# Tuning a helical minibinder against phosphatase NudJ

NudJ is a Nudix-family phosphatase from Pseudomonadota, and the binder is a helical miniprotein of 70 residues. Nothing here is measured in a lab: every structure is computed, and every effect is judged from those predictions.

Target sequence: MERSWKPNVTVASVVERDGRFLMVEEHTADGLRFNQPAGHVEFGESLVDAAVRETLEETAHGFVPEYLVGIYQWTVPGSKLTYLRFAFGGAVGDEQPGRTLDDGIVRAVWLTPEELRACRERHRSPLVLQVVEDWIAGRRYGLELIRHHPV

Starting binder: MSEETEALIEALRRKIRRLRKQMDGYERYLASPARQELGASPEEIARKRAEYEAVKATYEALEAILEALQ

Modelled complex:
């Protein structure tokens, strides 16, 4: 008897600076991959707070969310592994000195859209580029759309 | 709750998040039909499955510890 299916609710941060996007390069079972700073929402945590936390943990940057870029549902082909990802756009401050990044993160790096398009096989998922393209296309939704009822 | 206990709980949560991400990666690898088409040997697949099971066991153990602390 299998467990009930549930999606993985995740958040991501989309940060553009001088035409470049903040990415993380991390070890995966498939090799080194690029992704936005991203991760699971924790119990009792708002979606916005999760995005701030993940960005700090994975890049040592303080993220200031300003918009929702989109909500993306994606199922890994050949599996029931489904992601429901909330991508937030905004800005970061400087890298905080002395913070240790999460295990498996090789580096935080700033990549142009051209660099991202040239290495699609190294993306963590199709969402990596889709979210960047949606930001470039001007998709911006106000954060008041996100209503959090604390537990 | 003491500041030391809160720090321990947060460190455990951070590690558990990393293990979950690792498990997701192995599940994607093992579920992908393209791995077999790209010529991954049965030995490589078996090794990845063993790695996955080890990460999963660690994840489950840490989840149990975190639950006991709360």
């Amino acid at each position: 008897m299998e467990r009930s299916w549930k999606p993985n609710v995740t958040v991501a941060s989309v940060v553009e600076r001088d035409g470049r996007f903040l990415m993380v390069e991390e070890h995966t079972a498939d090799g080194l991959r690029f992704n936005q700073p991203a991760g699971h929402v924790e119990f009792g945590e708002s979606l916005v707070d999760a995005a701030v936390r993940e960005t700090l943990e994975e890049t040592a940057h303080g993220f200031v969310p300003e918009y929702l870029v989109g909500i993306y549902q994606w199922t890994v082909p050949g599996s029931k592994l489904t992601y429901l990802r909330f991508a937030f756009g905004g800005a970061v401050g400087d890298e905080q000195p002395g913070r240790t990044l999460d295990d498996g993160i090789v580096r935080a790096v700033w990549l142009t859209p051209e660099e991202l398009r040239a290495c699609r096989e190294r993306h963590r998922s199709p969402l990596v580029l889709q979210v960047v393209e949606d930001w470039i296309a001007g998709r911006r939704y106000g954060l008041e759309l996100i209503r959090h009822h604390p537990v | 709750m003491s500041e030391e206990t809160e720090a321990l709980i947060e460190a455990l949560r951070r590690k558990i998040r990393r293990l979950r991400k690792q498990m997701d990666g192995y599940e994607r690898y093992l579920a992908s039909p393209a791995r077999q088409e790209l010529g991954a040997s049965p030995e490589e697949i078996a090794r990845k499955r063993a790695e996955y099971e080890a990460v999963k066991a660690t994840y489950e153990a840490l989840e149990a510890i975190l639950e006991a602390l709360q």

The site on NudJ has an acidic region, with Glu54, Glu57 and Glu58 on a helix and Asp102 and Asp103 on a loop. It also includes His40, the loop from Thr28 to Asp30, and a largely nonpolar patch of Trp74, Val76, Leu81 and Tyr83 near Arg124. The binder meets this surface mainly through its first helix. All mutations are in the binder.

## 1. R35M

From what the model says, R35M likely diminishes binding. Binder Arg35, in helix 2, has no steady contact with the target, yet with methionine there the complex cannot be placed reliably. The contacts do not explain this, and Arg35 stays.

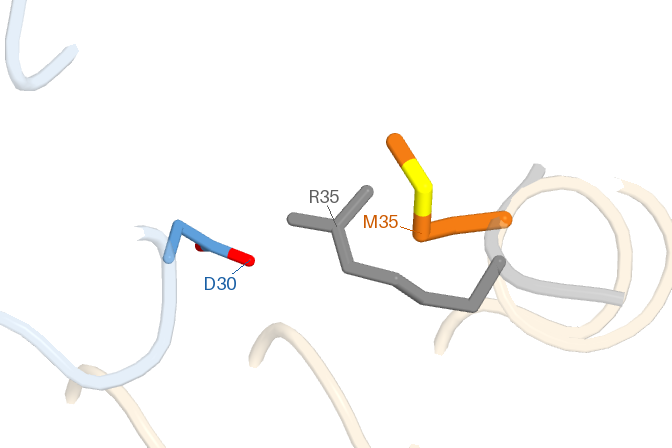
R35M near target Asp30, with the variant laid onto the earlier pose (old side chain gray, new one orange, target residues blue). Here and below, any dashes link polar atoms that lie close in one sampled model; a bond that most other predictions lack is treated as absent in the text.

## 2. R20K/K21I/R28Y

The R20K/K21I/R28Y variant is predicted to bind worse, and its pose is uncertain. In the starting helix 1, Arg20 rests on target His40, Lys21 forms salt bridges with target Glu54 and Glu58, and Arg28 lies against target Trp74, Val76, Leu81 and Arg124. Isoleucine cannot pair with acids, which makes K21I a plausible cause, but the three effects cannot be separated.

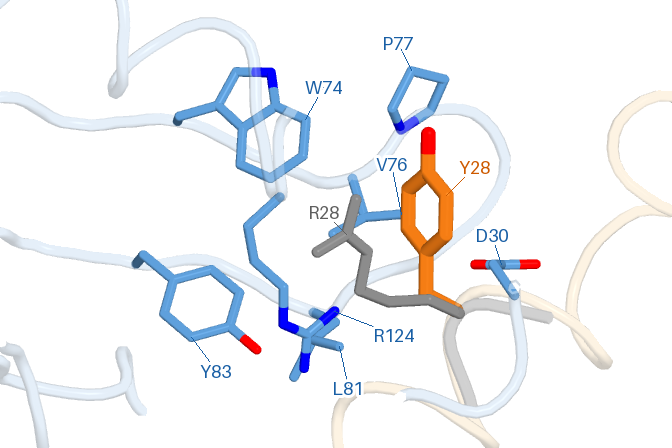
R28Y, laid onto the earlier pose, among target Trp74, Val76, Leu81, Tyr83 and Arg124.

## 3. R14L/R28Y/A31D

R14L/R28Y/A31D appears to impair predicted binding, leaving no dependable pose. Binder Arg14 normally pairs with target Asp102 and hydrogen-bonds to the backbone of Glu57 and Thr100, which a leucine side chain cannot do. Arg28 is replaced too, and an acid takes the place of Ala31, which only grazes the target's Pro77–Ser79 loop. Any of these could contribute.

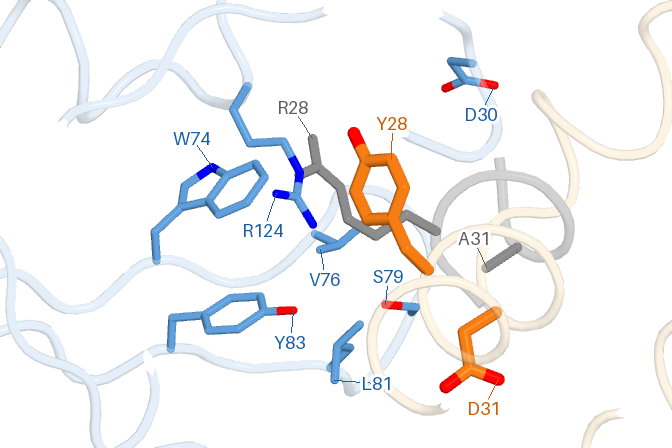
R28Y and A31D near target Trp74, Val76, Ser79, Leu81 and Arg124.

## 4. R14H

Against the best design so far, R14H is predicted to be weaker. With this mutation alone, the model no longer settles on a binding mode. Histidine is shorter than arginine and mostly neutral, so it probably cannot link target Asp102 with the nearby backbone carbonyls. The starting design remains the best so far.

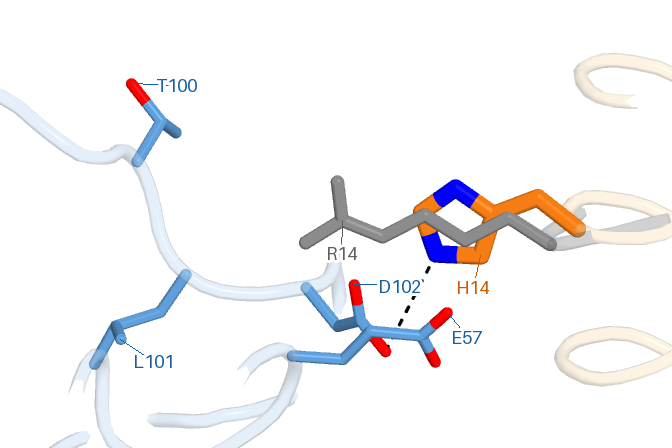
R14H beside target Glu57, Thr100, Leu101 and Asp102.

## 5. R18N/L38K/E60Q

According to the model, R18N/L38K/E60Q likely enhances binding. Binder Arg18 had salt bridges with target Glu26 and Glu58, whereas Asn18 simply nestles against Asp102 and Asp103. Binder Arg17 also loses its pairing with target Glu42. Positions 38 and 60, in helices 2 and 3, make no lasting target contact before or after.

The contacts offer no clear reason for the gain, but they show that a design can give up salt bridges and still improve in prediction. All three mutations are carried forward.

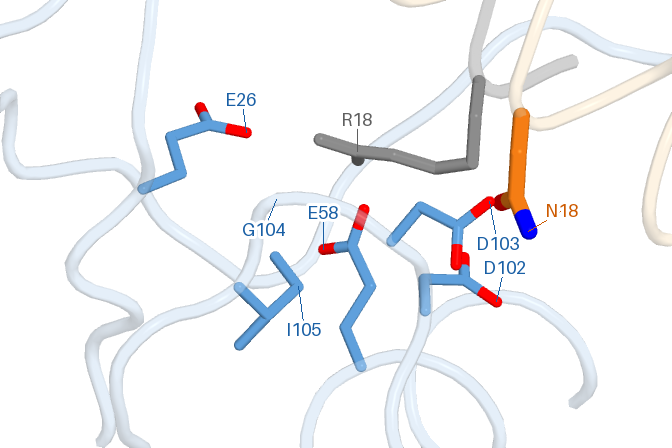
R18N with target Glu26, Glu58, Asp102 and Asp103.

## 6. D24R

The D24R variant is expected to bind worse, with no trustworthy pose. Binder Asp24, in helix 1, leans on target His40 and hydrogen-bonds to it. Arginine reverses the charge and adds length, so it likely suits this spot poorly. Asp24 is retained.

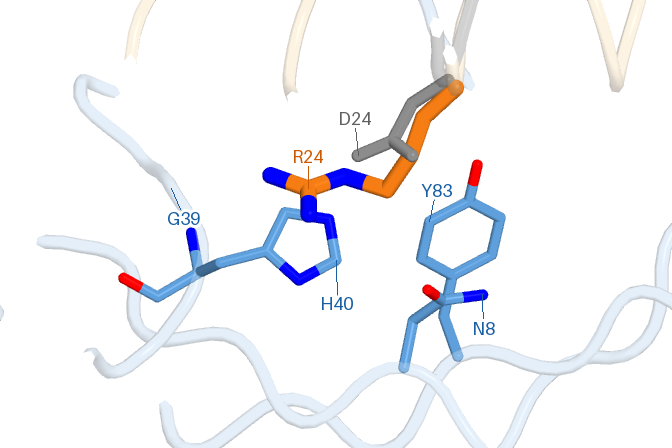
D24R, laid onto the earlier pose, near target Asn8, Gly39, His40 and Tyr83.

## 7. G25S

G25S appears to improve predicted binding greatly. Binder Gly25 only brushes target Ala29 and Arg124, but Ser25 fits against Thr28 and hydrogen-bonds to the backbone of Ala29. Its neighbor Asp24 trades the hydrogen bond to target His40 for one to Tyr83 and gains a salt bridge with Arg124, while binder Arg28 leaves target Trp74.

A small polar side chain seems to fill a gap here, and replacing glycine may also steady the helix. This mutant becomes the best design so far.

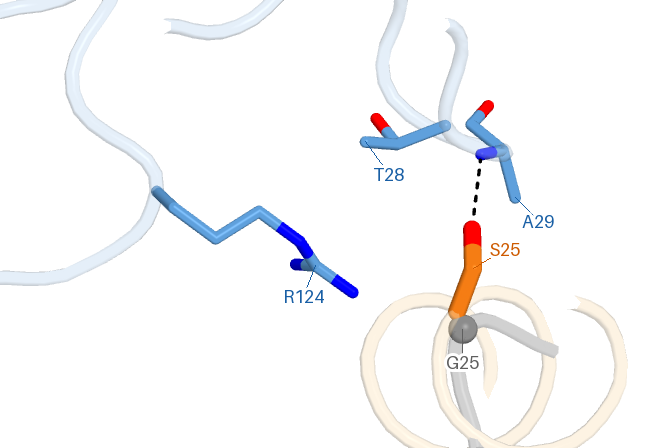
G25S with target Thr28, Ala29 and Arg124.

## 8. P33A

Compared with the best design so far, P33A is predicted to be about equivalent. Binder Pro33, in helix 2, touches target Gly78. Alanine gives up that contact, but binder Arg35 now reaches Pro77 and Gly78, perhaps compensating. The mutation is not adopted.

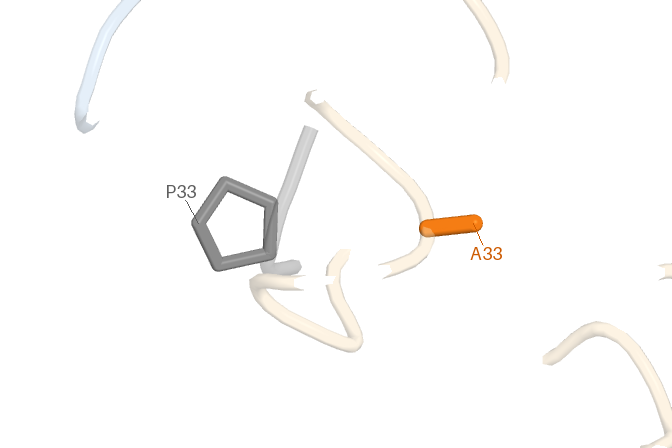
P33A, with the old binder laid onto the new pose and no target residue close enough to draw.

## 9. Y26M/Y29F/R35K

By the model's account, Y26M/Y29F/R35K likely diminishes binding sharply. Binder Tyr26 sits against target Ala29, which methionine scarcely reaches. Phe29 keeps its contact with target Ala29 but not with Asp30, which now pairs with Lys35. Elsewhere, binder Arg20 loses a salt bridge to target Glu42, and Arg28 a hydrogen bond to Tyr83. Looser packing on the target's Ala29 loop may outweigh the new ion pair.

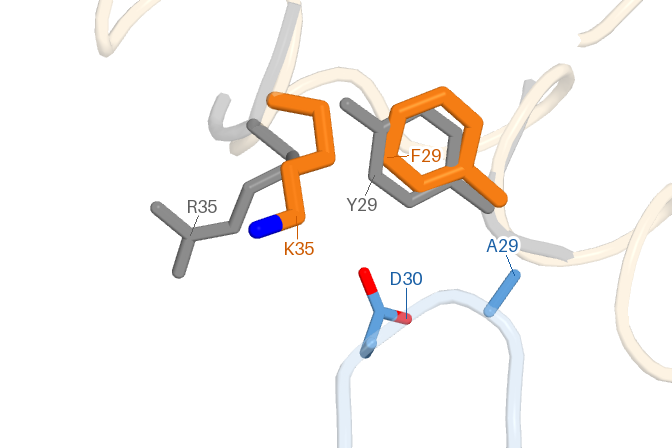
Y29F and R35K beside target Ala29 and Asp30.

## 10. K15Y/R28L/Y29K

The K15Y/R28L/Y29K variant is predicted to bind far worse, and the model cannot position it with confidence. Tyrosine cannot reproduce binder Lys15's salt bridge with target Asp103. Leucine cannot make Arg28's hydrogen bonds to target Tyr83 and the Arg124 backbone, and lysine removes the ring covering target Ala29 and Asp30. Which change matters most is unresolved.

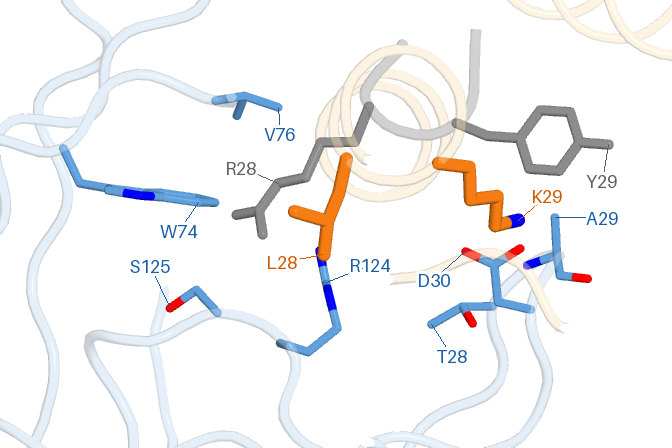
R28L and Y29K with target Ala29, Asp30, Trp74, Val76 and Arg124.

## 11. R14Q

R14Q appears to impair binding in the prediction. Binder Arg14 engages target Glu57, Thr100 and Asp102, while glutamine makes only a glancing contact with Asp102. Taken with R14H, this suggests that polarity is not enough, and that the position needs arginine's reach and charge.

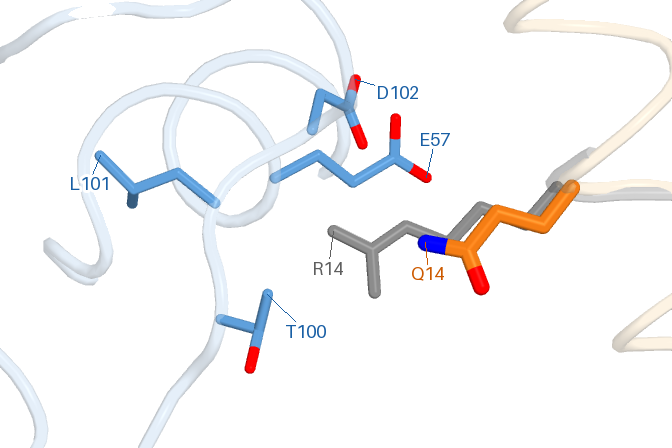
R14Q near target Glu57, Thr100, Leu101 and Asp102.

## 12. N18H/R28Y/A31G

Next to the best design so far, N18H/R28Y/A31G is computed to be much weaker. Binder His18 hydrogen-bonds to the target's Asp103 backbone but lets go of Asp102. Tyr28 lies on target Trp74 and Val76 instead of Leu81, Tyr83 and Arg124, and Gly31 stays as peripheral as alanine, though it may loosen the helix.

Binder Lys21 swaps its salt bridges with target Glu54 and Asp102 for one with Glu26, and Asp24 parts from Arg124. Every mutant containing R28Y has fared worse, but none tests it alone.

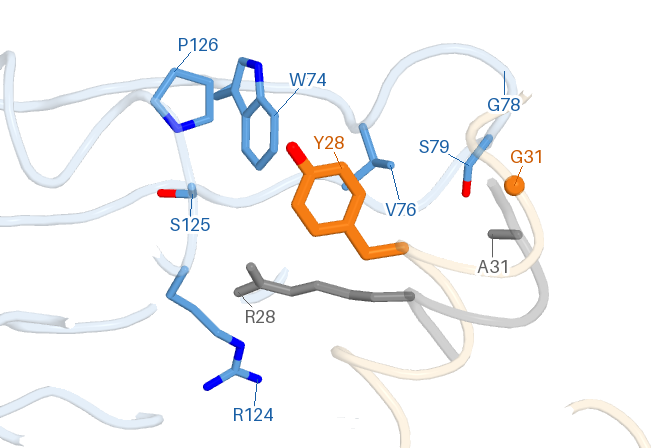
R28Y and A31G near target Trp74, Val76, Gly78, Ser79 and Arg124.

## 13. Y29F

The model indicates that Y29F likely has little effect on binding. Phenylalanine covers target Ala29 and Asp30 just as tyrosine does, so the hydroxyl seems dispensable. The drop in mutant 9 therefore probably comes from Y26M, R35K or the combination. Tyr29 is left in place.

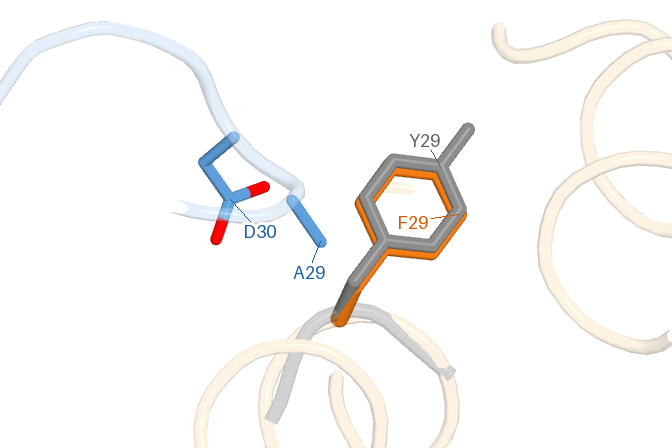
Y29F against target Ala29 and Asp30.

## 14. A31R

The A31R variant is modelled as binding worse. Binder Arg31 merely skims target Gly78 and Leu81, finding no charged partner. Binder Arg28 picks up target Trp74 and Val76, but Asp24 loses Tyr83 and Arg124. The long side chain may nudge helix 1 out of a better position, and it is not kept.

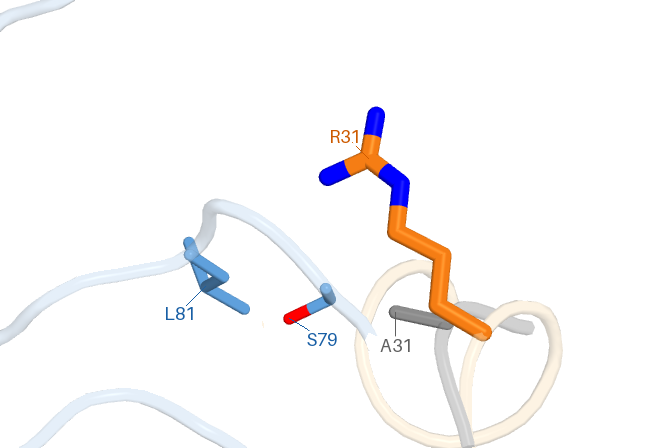
A31R beside target Ser79 and Leu81.

## 15. I16R/R28M/Y29W/Q60E

I16R/R28M/Y29W/Q60E appears to improve predicted binding. Binder Ile16 made no steady contact, whereas Arg16 pairs with target Glu42 as Arg20 releases it. Met28 settles on target Trp74, Leu81 and Tyr83, giving up arginine's hydrogen bonds but also its closeness to the like charges of Arg85 and Arg124. Trp29 still covers target Ala29 and Asp30, and position 60 returns to glutamate, away from the interface. Binder Asp24 regains target His40 and loses its Arg124 salt bridge.

Flexible methionine may fit the nonpolar patch better than tyrosine or leucine, although no mutation here is tested separately. All four are carried forward.

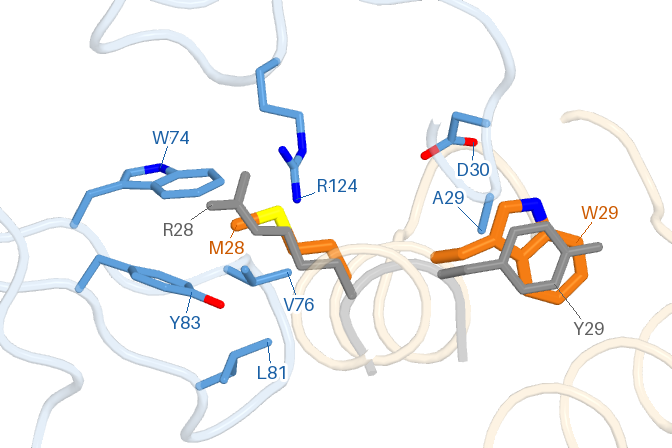
R28M and Y29W with target Ala29, Asp30, Trp74, Leu81 and Tyr83.

## 16. R14K/R20S/E27M/A31S

Relative to the best design so far, R14K/R20S/E27M/A31S is predicted to be far weaker. Binder Lys14 keeps the salt bridge with target Asp102 but not the backbone hydrogen bonds to Glu57 and Thr100. Ser20 hardly reaches target His40, and binder Asn18 and Asp24 also lose packing. New contacts from Met27 to target Leu81 and Ser31 to target Ser79 apparently do not compensate. The result fits a preference for arginine at 14 without isolating it.

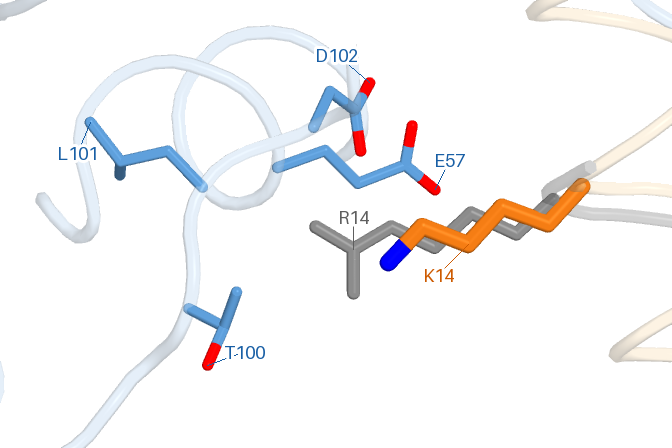
R14K with target Glu57, Thr100, Leu101 and Asp102.

## What NudJ wants from a binder

The best design overall is mutant 15, which differs from the start by I16R/R18N/G25S/R28M/Y29W/L38K. Its interface is confidently modelled, and it is predicted to bind far better than the starting design.

Final binder: MSEETEALIEALRRKRRNLRKQMDSYEMWLASPARQEKGASPEEIARKRAEYEAVKATYEALEAILEALQ

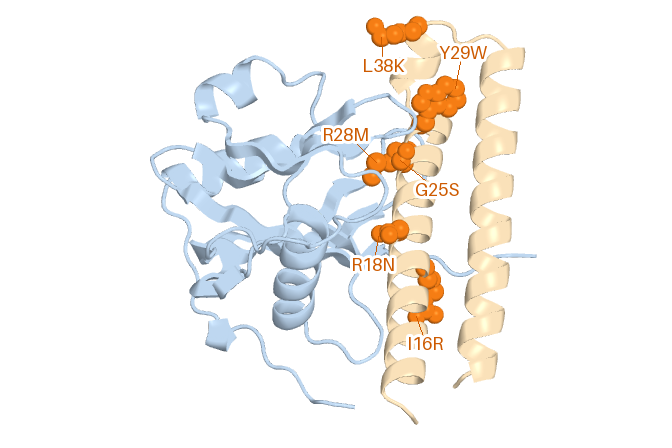
The final complex, with the target pale blue, the binder pale orange and side chains that differ from the start as orange spheres.

The predictions favor a first helix that presents positive charge to the target's acidic region. Arginine at binder position 14 has the firmest support, linking target Asp102 to nearby backbone. Binder Lys15, Arg16, Arg17 and Lys21 pair with the surrounding acids, while neutral asparagine serves at 18.

Around the middle of the interface, the predictions favor binder Asp24 against target His40 and Tyr83, with Arg20 also on His40. Serine at 25, bonded to the target's Ala29 backbone, gives the clearest gain from a single mutation. With less direct evidence, they favor methionine at 28 for the nonpolar patch and aromatic rings at 26 and 29 over the target's Ala29 loop, whose backbone also bonds to binder Lys48.

They argue against replacing Arg14, putting arginine at 24 or 31, or putting methionine at 35. An added salt bridge is no guarantee of better predicted binding, so check what each mutation does to the contacts along the rest of the helix.